How does a small protein grip a surface that mixes charge with grease? Our target, enterobactin synthase component D from Vibrio, sets acidic and basic side chains right beside hydrophobic patches, and our minibinder has to accommodate them all. Every structure here, and every gain, loss or tie, is a computed estimate rather than a measurement.

The target: MILPDYCYLSTMPLTHTDQWLSWLKQQGVILPSSLHRAVLKRQCEFLTGRLCARQALEAAGVSTIADIGIGDFREPLWPEGIVGAITHSNDRAAAVVIKSETMPDVKGVGIDIEQVMKEDTAANLRKQILLPQEMDYSRYFPSFAAYATLVFSAKESIYKAIFPRVRKILDFNCAAVTGADSQCIVFTLQEDISPALPAGMSFRVLYELSDQSVQTFVVF

The starting binder: MDVDSLMELVKEKAKKADDDDDDDDDDEDDLEMIIRILLRFAMVTGKSSISEDELDDLLDYLDDFD

Predicted starting complex, target first:
Amino acid sequence: MILPDYCYLSTMPLTHTDQWLSWLKQQGVILPSSLHRAVLKRQCEFLTGRLCARQALEAAGVSTIADIGIGDFREPLWPEGIVGAITHSNDRAAAVVIKSETMPDVKGVGIDIEQVMKEDTAANLRKQILLPQEMDYSRYFPSFAAYATLVFSAKESIYKAIFPRVRKILDFNCAAVTGADSQCIVFTLQEDISPALPAGMSFRVLYELSDQSVQTFVVF
Amino acid sequence: MDVDSLMELVKEKAKKADDDDDDDDDDEDDLEMIIRILLRFAMVTGKSSISEDELDDLLDYLDDFD
């Protein structure tokens, strides 16, 4: 999928090896002490995501960024004047940043990458991911697992985008699918979250779906 | 599905991912997704029988806003 021109996107391959971890540390990204005992997979995911974030910031002209902190809800702490999001799948990580100077009306951004879940997992999680009315749109997608993964990913991207405003954990079903086409899925808030996020507010989520993966992107 | 049922699904998927079965990569991806759903649901509802050790294990497994 093609992002708007005001986005600075960085994507990197991700492998879960000691060699990759060593290379990441040589790039100067810092593994926080809280992750020193994490499994290799977790350490590689975190550092690759942080390197993506640094590259996106550098492309946006934000120099000398060595450290993106971790907030109380485990969110990345972006520099002033930046909205951003980080994501990974099994084989890649990505980060996107947007400069508030360039886009003062954008309050947040979300990006998410997922592997298409197995059909049995999708069946088990149906009611956790989807409201009954969202089922009507599944017929337009290659499989139920692909649709369920796409909706999960889109709801994750929406949550990432609105989190700076809401600053609390939200139910997956606070937003529901109300439209879809080949490039976008439209979600509508099902309840008032805040004055800036009233019930009925819509989000246009860009997506790309392959046989094995989903990518989603949204601005708030 | 309630928190206890989600936790049992996590345990089931974690055991399959540890086996030397040829589909383990798909089970690991699904496991992370289930854990994110489990934690979201437990925190929103406040209904949880998750032990402190289990919670620490789940949080160590997850990445930041991933």

Each variant mutates the incumbent, the best binder so far.

## Variant 1: Arg40 and Asp63

We begin with phenylalanine in place of Arg40 and glutamate in place of Asp63. Arg40, on the binder's second helix, pairs with target Glu156 and lies against Tyr159, Ile169 and Phe172; Asp63, in the tail, pairs with target Arg42. The modelled interface is plausibly less stable, with no reliable placement. Phenylalanine cannot form arginine's salt bridge, which may matter, though either mutation could be responsible.

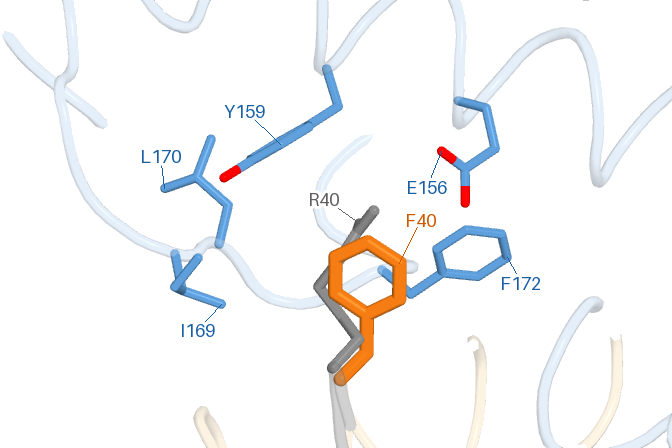
Phenylalanine in place of Arg40 near target Glu156 and Tyr159, with the old side chain gray, the new orange and the target blue. Only one of the repeated predictions is pictured each time, with dashes for its possible hydrogen bonds; only those that persist from model to model count as bonds in the text.

## Variant 2: Glu28 and Asp29

Next come arginine in place of Glu28, which grazes target Lys41, and glutamate in place of Asp29, which touches target Gln115. This variant is predicted to bind no differently. Glu29 gains a salt bridge to Lys41, but the binder's Asp63 loses its own, perhaps cancelling the benefit.

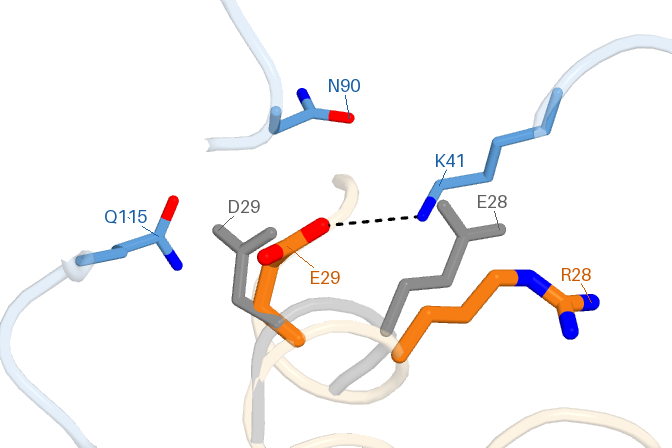
Arginine at 28 and glutamate at 29, with target Lys41, Asn90 and Gln115.

## Variant 3: Glu28 and Asp30

Now take aspartate in place of the peripheral Glu28 and tyrosine in place of Asp30, which hydrogen-bonds to target Thr121 and the Lys118 backbone. We get a far weaker predicted binder, whose position is uncertain. A bulky ring probably cannot reproduce those short polar contacts.

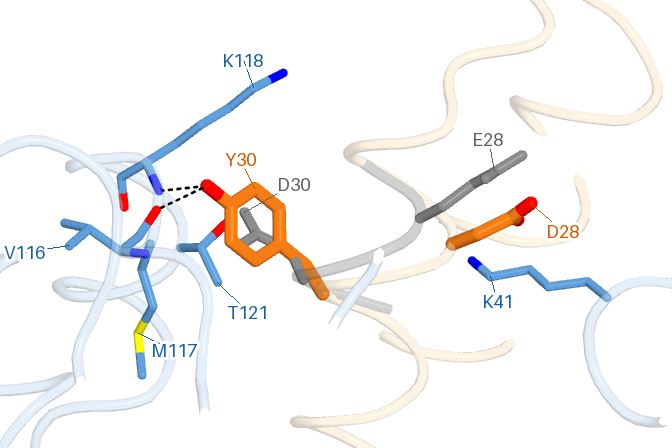
Aspartate at 28 and tyrosine at 30, with target Lys41, Lys118 and Thr121.

## Variant 4: Leu9 and Phe65

Here we have glutamine in place of Leu9, a first-helix residue skimming target Asn124 and Leu125, and tyrosine in place of Phe65, which meets target Pro76. The pair weakens predicted binding. No trustworthy arrangement emerges, so contacts cannot explain why.

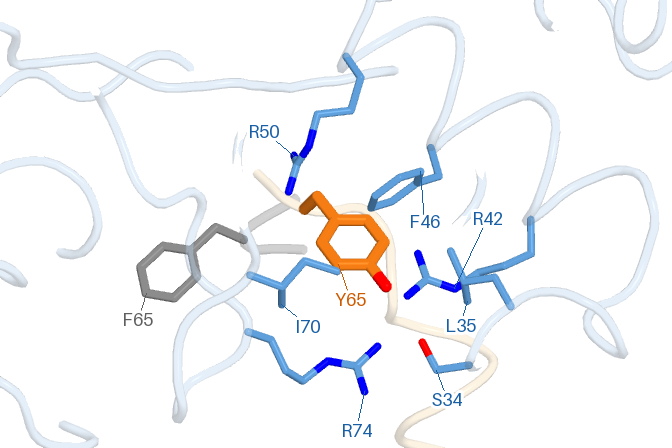
Tyrosine in place of Phe65, overlaid on the earlier pose near target Arg42, Phe46 and Arg74.

## Variant 5: Ile37 and Asp63

Consider tryptophan in place of Ile37, nestled among target Leu125, Ile129, Phe152 and Phe172, with tyrosine in place of Asp63, the partner of target Arg42. Together they appear to disfavor computed binding, and the docking is unresolved. Tryptophan may overfill that hydrophobic patch, but its effect isn't isolated.

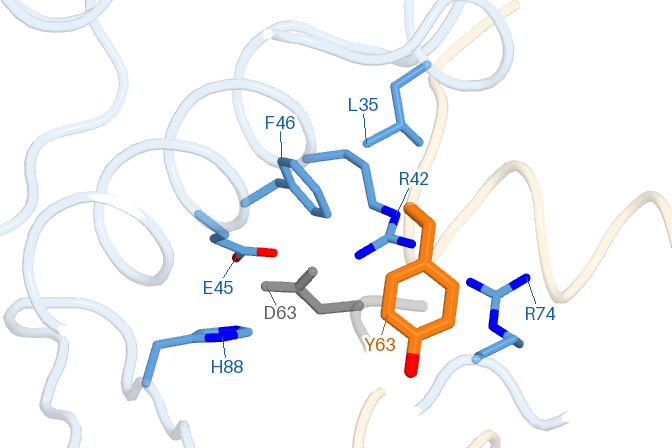
Tyrosine in place of Asp63, overlaid on the earlier pose near target Arg42 and His88.

## Variant 6: Leu9 and Leu62

We try proline in place of the lightly engaged Leu9 and isoleucine in place of Leu62, whose backbone hydrogen-bonds to target Arg42. With these included, the binder is expected to track the incumbent closely. Pro9 has no lasting contact and Ile62 only brushes Arg42; a new salt bridge there from binder Asp66 may compensate.

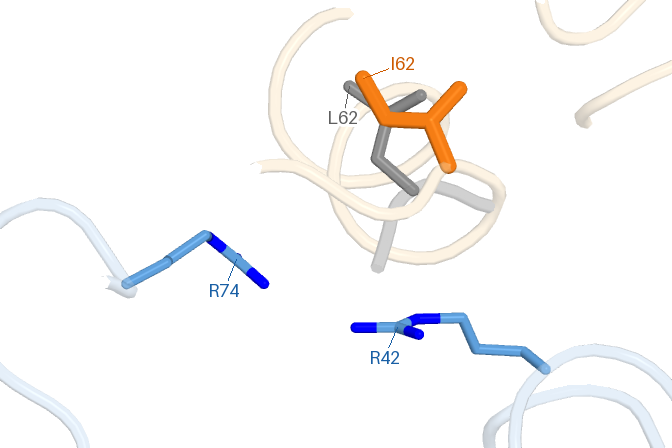
Isoleucine in place of Leu62, with target Arg42 and Arg74.

## Variant 7: Asp26 and Leu59

Next are glutamine in place of Asp26, which rests against target Lys118, and tyrosine in place of Leu59, a third-helix contact for target Arg74. The modelled interface is plausibly more stable, and this becomes the incumbent. Gln26 adds a hydrogen bond to the target's Val116 backbone, while Tyr59 hardly reaches Arg74. The longer amide, able to donate hydrogen bonds, is a likely but unproven contributor.

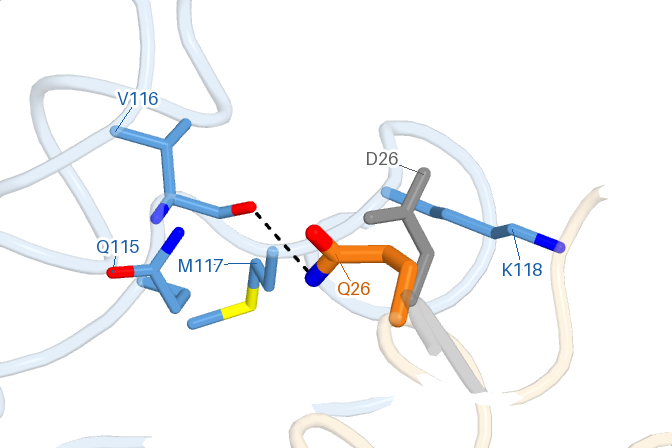
Glutamine in place of Asp26, with target Gln115, Val116 and Lys118.

## Variant 8: Arg36 and Asp63

Now we put leucine in place of Arg36, which bridges to target Asp112, Glu114 and Glu156, and histidine in place of Asp63, still paired with target Arg42. Predicted binding is about the same. Leu36 contacts target Phe152 and Phe172, and His63 meets target His88. Hydrophobic contact may offset the lost salt bridges.

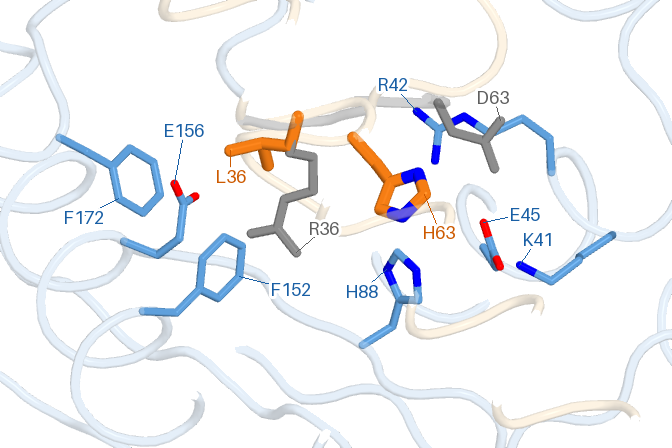
Leucine at 36 and histidine at 63, with target His88, Phe152 and Phe172.

## Variant 9: Met43 and Tyr61

Take glutamine in place of Met43, which leans on target Ile169, and phenylalanine in place of Tyr61, at the fringe of target Arg42. The result is comparable to the incumbent in predicted binding. Both contacts persist, suggesting that neither sulfur nor hydroxyl is essential.

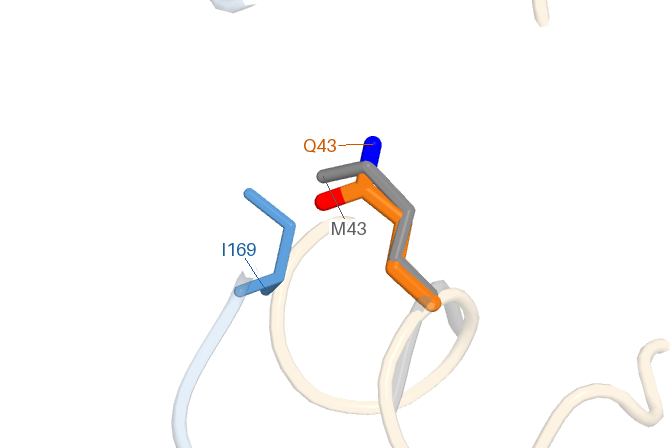
Glutamine in place of Met43, beside target Ile169.

## Variant 10: Asp29, Glu32 and Asp63

This one has alanine in place of Asp29, aspartate in place of Glu32 and asparagine in place of Asp63; the originals engage target Gln115, Lys41 and Arg42, respectively. The trio improves predicted binding and is carried forward. Ala29 and Asp32 keep their partners, Asn63 hydrogen-bonds to the Arg42 backbone and touches target Phe46, and binder Gln26 gains Gln115. Shedding charge may make burial cheaper, though we cannot divide the credit.

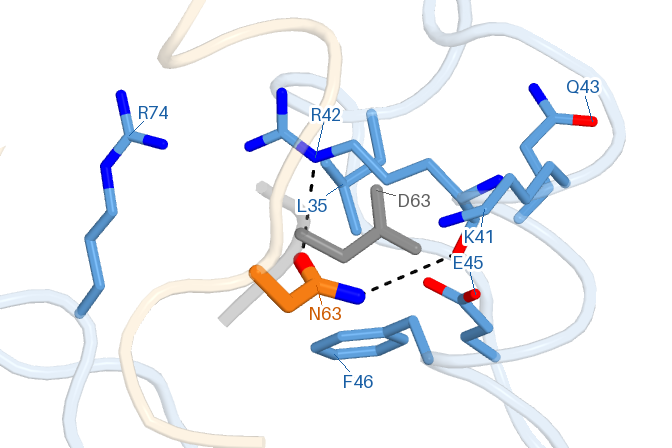
Asparagine in place of Asp63, with target Arg42, Glu45 and Phe46.

## Variant 11: Asp30, Asn63 and Asp66

We try glutamate in place of Asp30, leucine in place of Asn63 and glutamate in place of Asp66. The originals meet target Lys118 and Thr121, Arg42 and Phe46, and Ile86 and His88, respectively. Together, the mutations appear neutral for computed binding. Glu30 preserves the hydrogen bonds, Leu63 trades its own for broader contact, and Glu66 pairs with target Arg50. Losses elsewhere, including binder Lys13's salt bridge, may balance that gain.

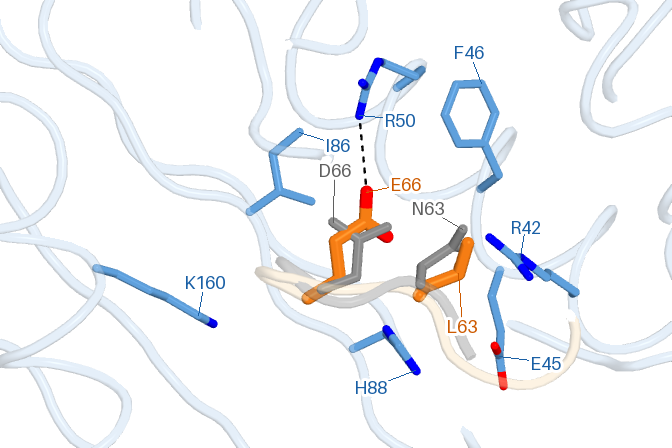
Leucine at 63 and glutamate at 66, with target Phe46, Arg50 and His88.

## Variant 12: Asp27, Glu28 and Asp60

Here are leucine in place of Asp27, aspartate in place of Glu28 and glutamine in place of Asp60, whose respective target partners are Lys118, Lys41 and Arg42. With these, the binder is expected to keep pace with the incumbent. Leu27 and Asp28 disengage and Gln60 touches target Ala38, so two salt bridges seem dispensable. Tolerance of Asp28 also points toward Tyr30 as variant 3's problem.

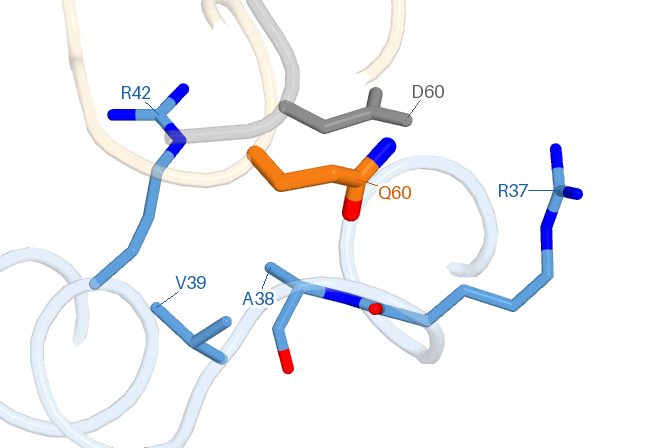
Glutamine in place of Asp60, with target Ala38 and Arg42.

## Variant 13: Glu28 and Tyr61

Next come tyrosine in place of Glu28 and glutamate in place of Tyr61, both currently against target Lys41. The modelled interface is plausibly far less stable. The binder docks differently, with Tyr28 disengaged and Glu61 just skimming target Arg42. Since phenylalanine was tolerated at 61, losing the ring may matter, although Tyr28 could also be responsible.

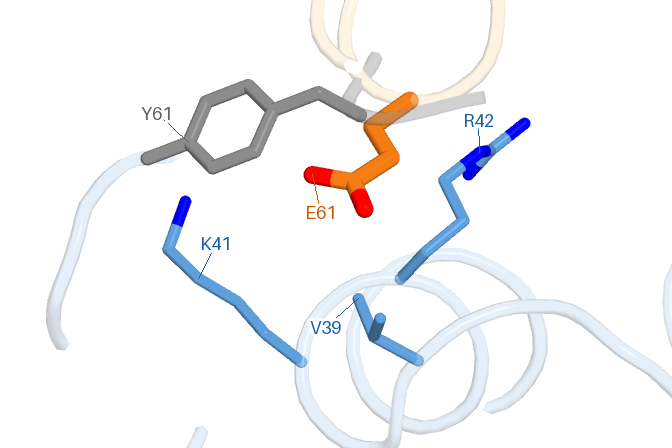
Glutamate in place of Tyr61, with target Val39, Lys41 and Arg42.

## Variant 14: Leu9, Met43 and Phe65

Consider phenylalanine in place of Leu9, glutamate in place of Met43 and methionine in place of Phe65. Leu9 touches target Asn124, Met43 touches target Ile169, and Phe65 now spans target Phe73 to Pro76, Tyr159 and Phe163. Predicted binding is essentially unchanged. Met65 keeps only target Arg74 and Glu43 retains Ile169, while Phe9 spreads onto target Thr121 and Leu125, possibly making up the difference.

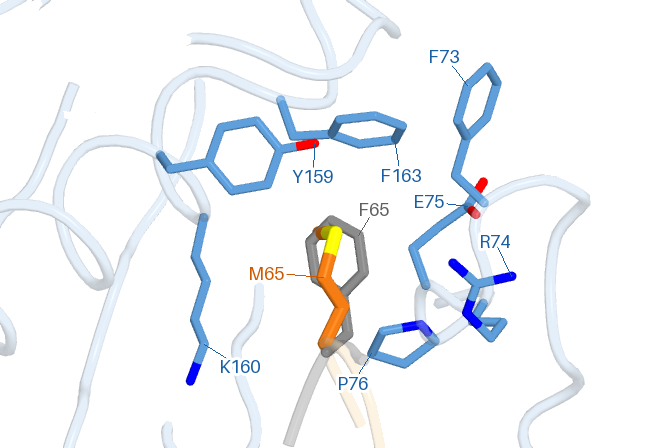
Methionine in place of Phe65, with target Arg74, Pro76 and Tyr159.

## Variant 15: Met33 and Leu62

Now take isoleucine in place of Met33, which sits against target Glu114, Met117 and Phe152, and alanine in place of Leu62, whose backbone bonds to target Arg42. This is a far stronger predicted binder, and both mutations stay. Ile33 keeps the same neighbors, Ala62 only grazes Arg42, and binder Asp32 gains a hydrogen bond to target His88. A stiffer side chain at 33 or less bulk at 62 might help, but the contacts don't explain so large a gain.

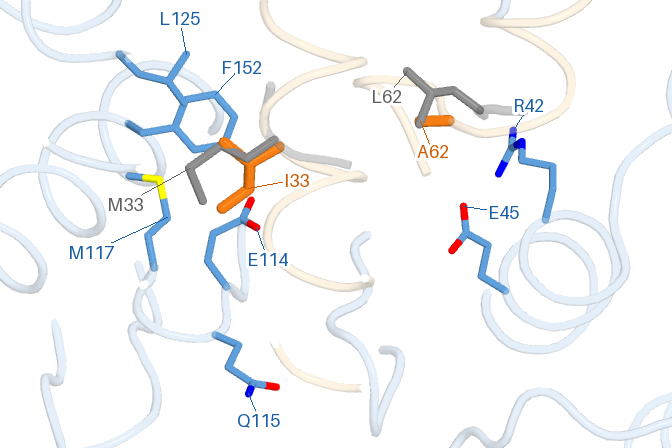
Isoleucine at 33 and alanine at 62, with target Arg42, Met117 and Phe152.

## Variant 16: Ile34 and Asp56

We put valine in place of Ile34, which contacts target Thr121 and Leu125, and glutamate in place of Asp56, barely within reach of target Arg74. The pair has no clear effect on predicted binding. Val34 loosens its contacts while Glu56 forms a salt bridge with Arg74, probably an even trade.

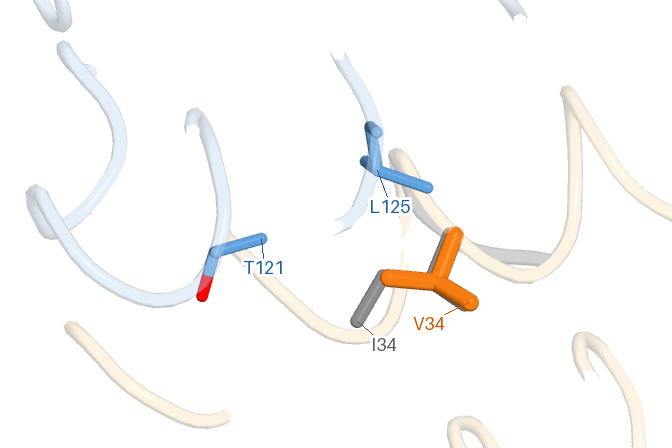
Valine in place of Ile34, with target Thr121 and Leu125.

## What this target wants

The best design is variant 15, which also carries the mutations of variants 7 and 10. It has a confidently modelled interface and is predicted to bind far better than the start.

Its sequence: MDVDSLMELVKEKAKKADDDDDDDDQDEADLDIIIRILLRFAMVTGKSSISEDELDDLYDYANDFD

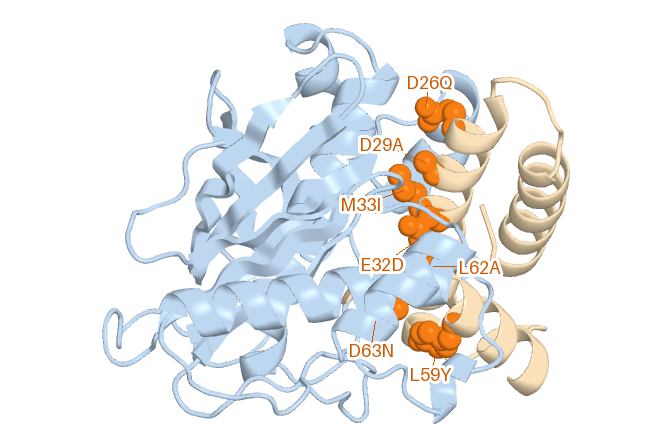
The final complex, with the target pale blue, the binder pale orange and mutated side chains as orange spheres.

The predictions favor a second helix with compact hydrophobic side chains at binder positions 33, 34 and 37, facing the target's Met117, Leu125 and Phe152. Around them, they favor an amide at 26 and a carboxylate at 30 for the target's backbone, an acid at 32 for target Lys41, and arginine at 40 for target Glu156. Toward the tail, they favor an aromatic ring at 61, alanine at 62 and asparagine at 63, while positions 36 and 43 look flexible.

The mutations to avoid are large rings at 30, 37 or 40 and an acid at 61, although each came with another mutation, so the blame is inferred. And an extra salt bridge is no guarantee of better predicted binding.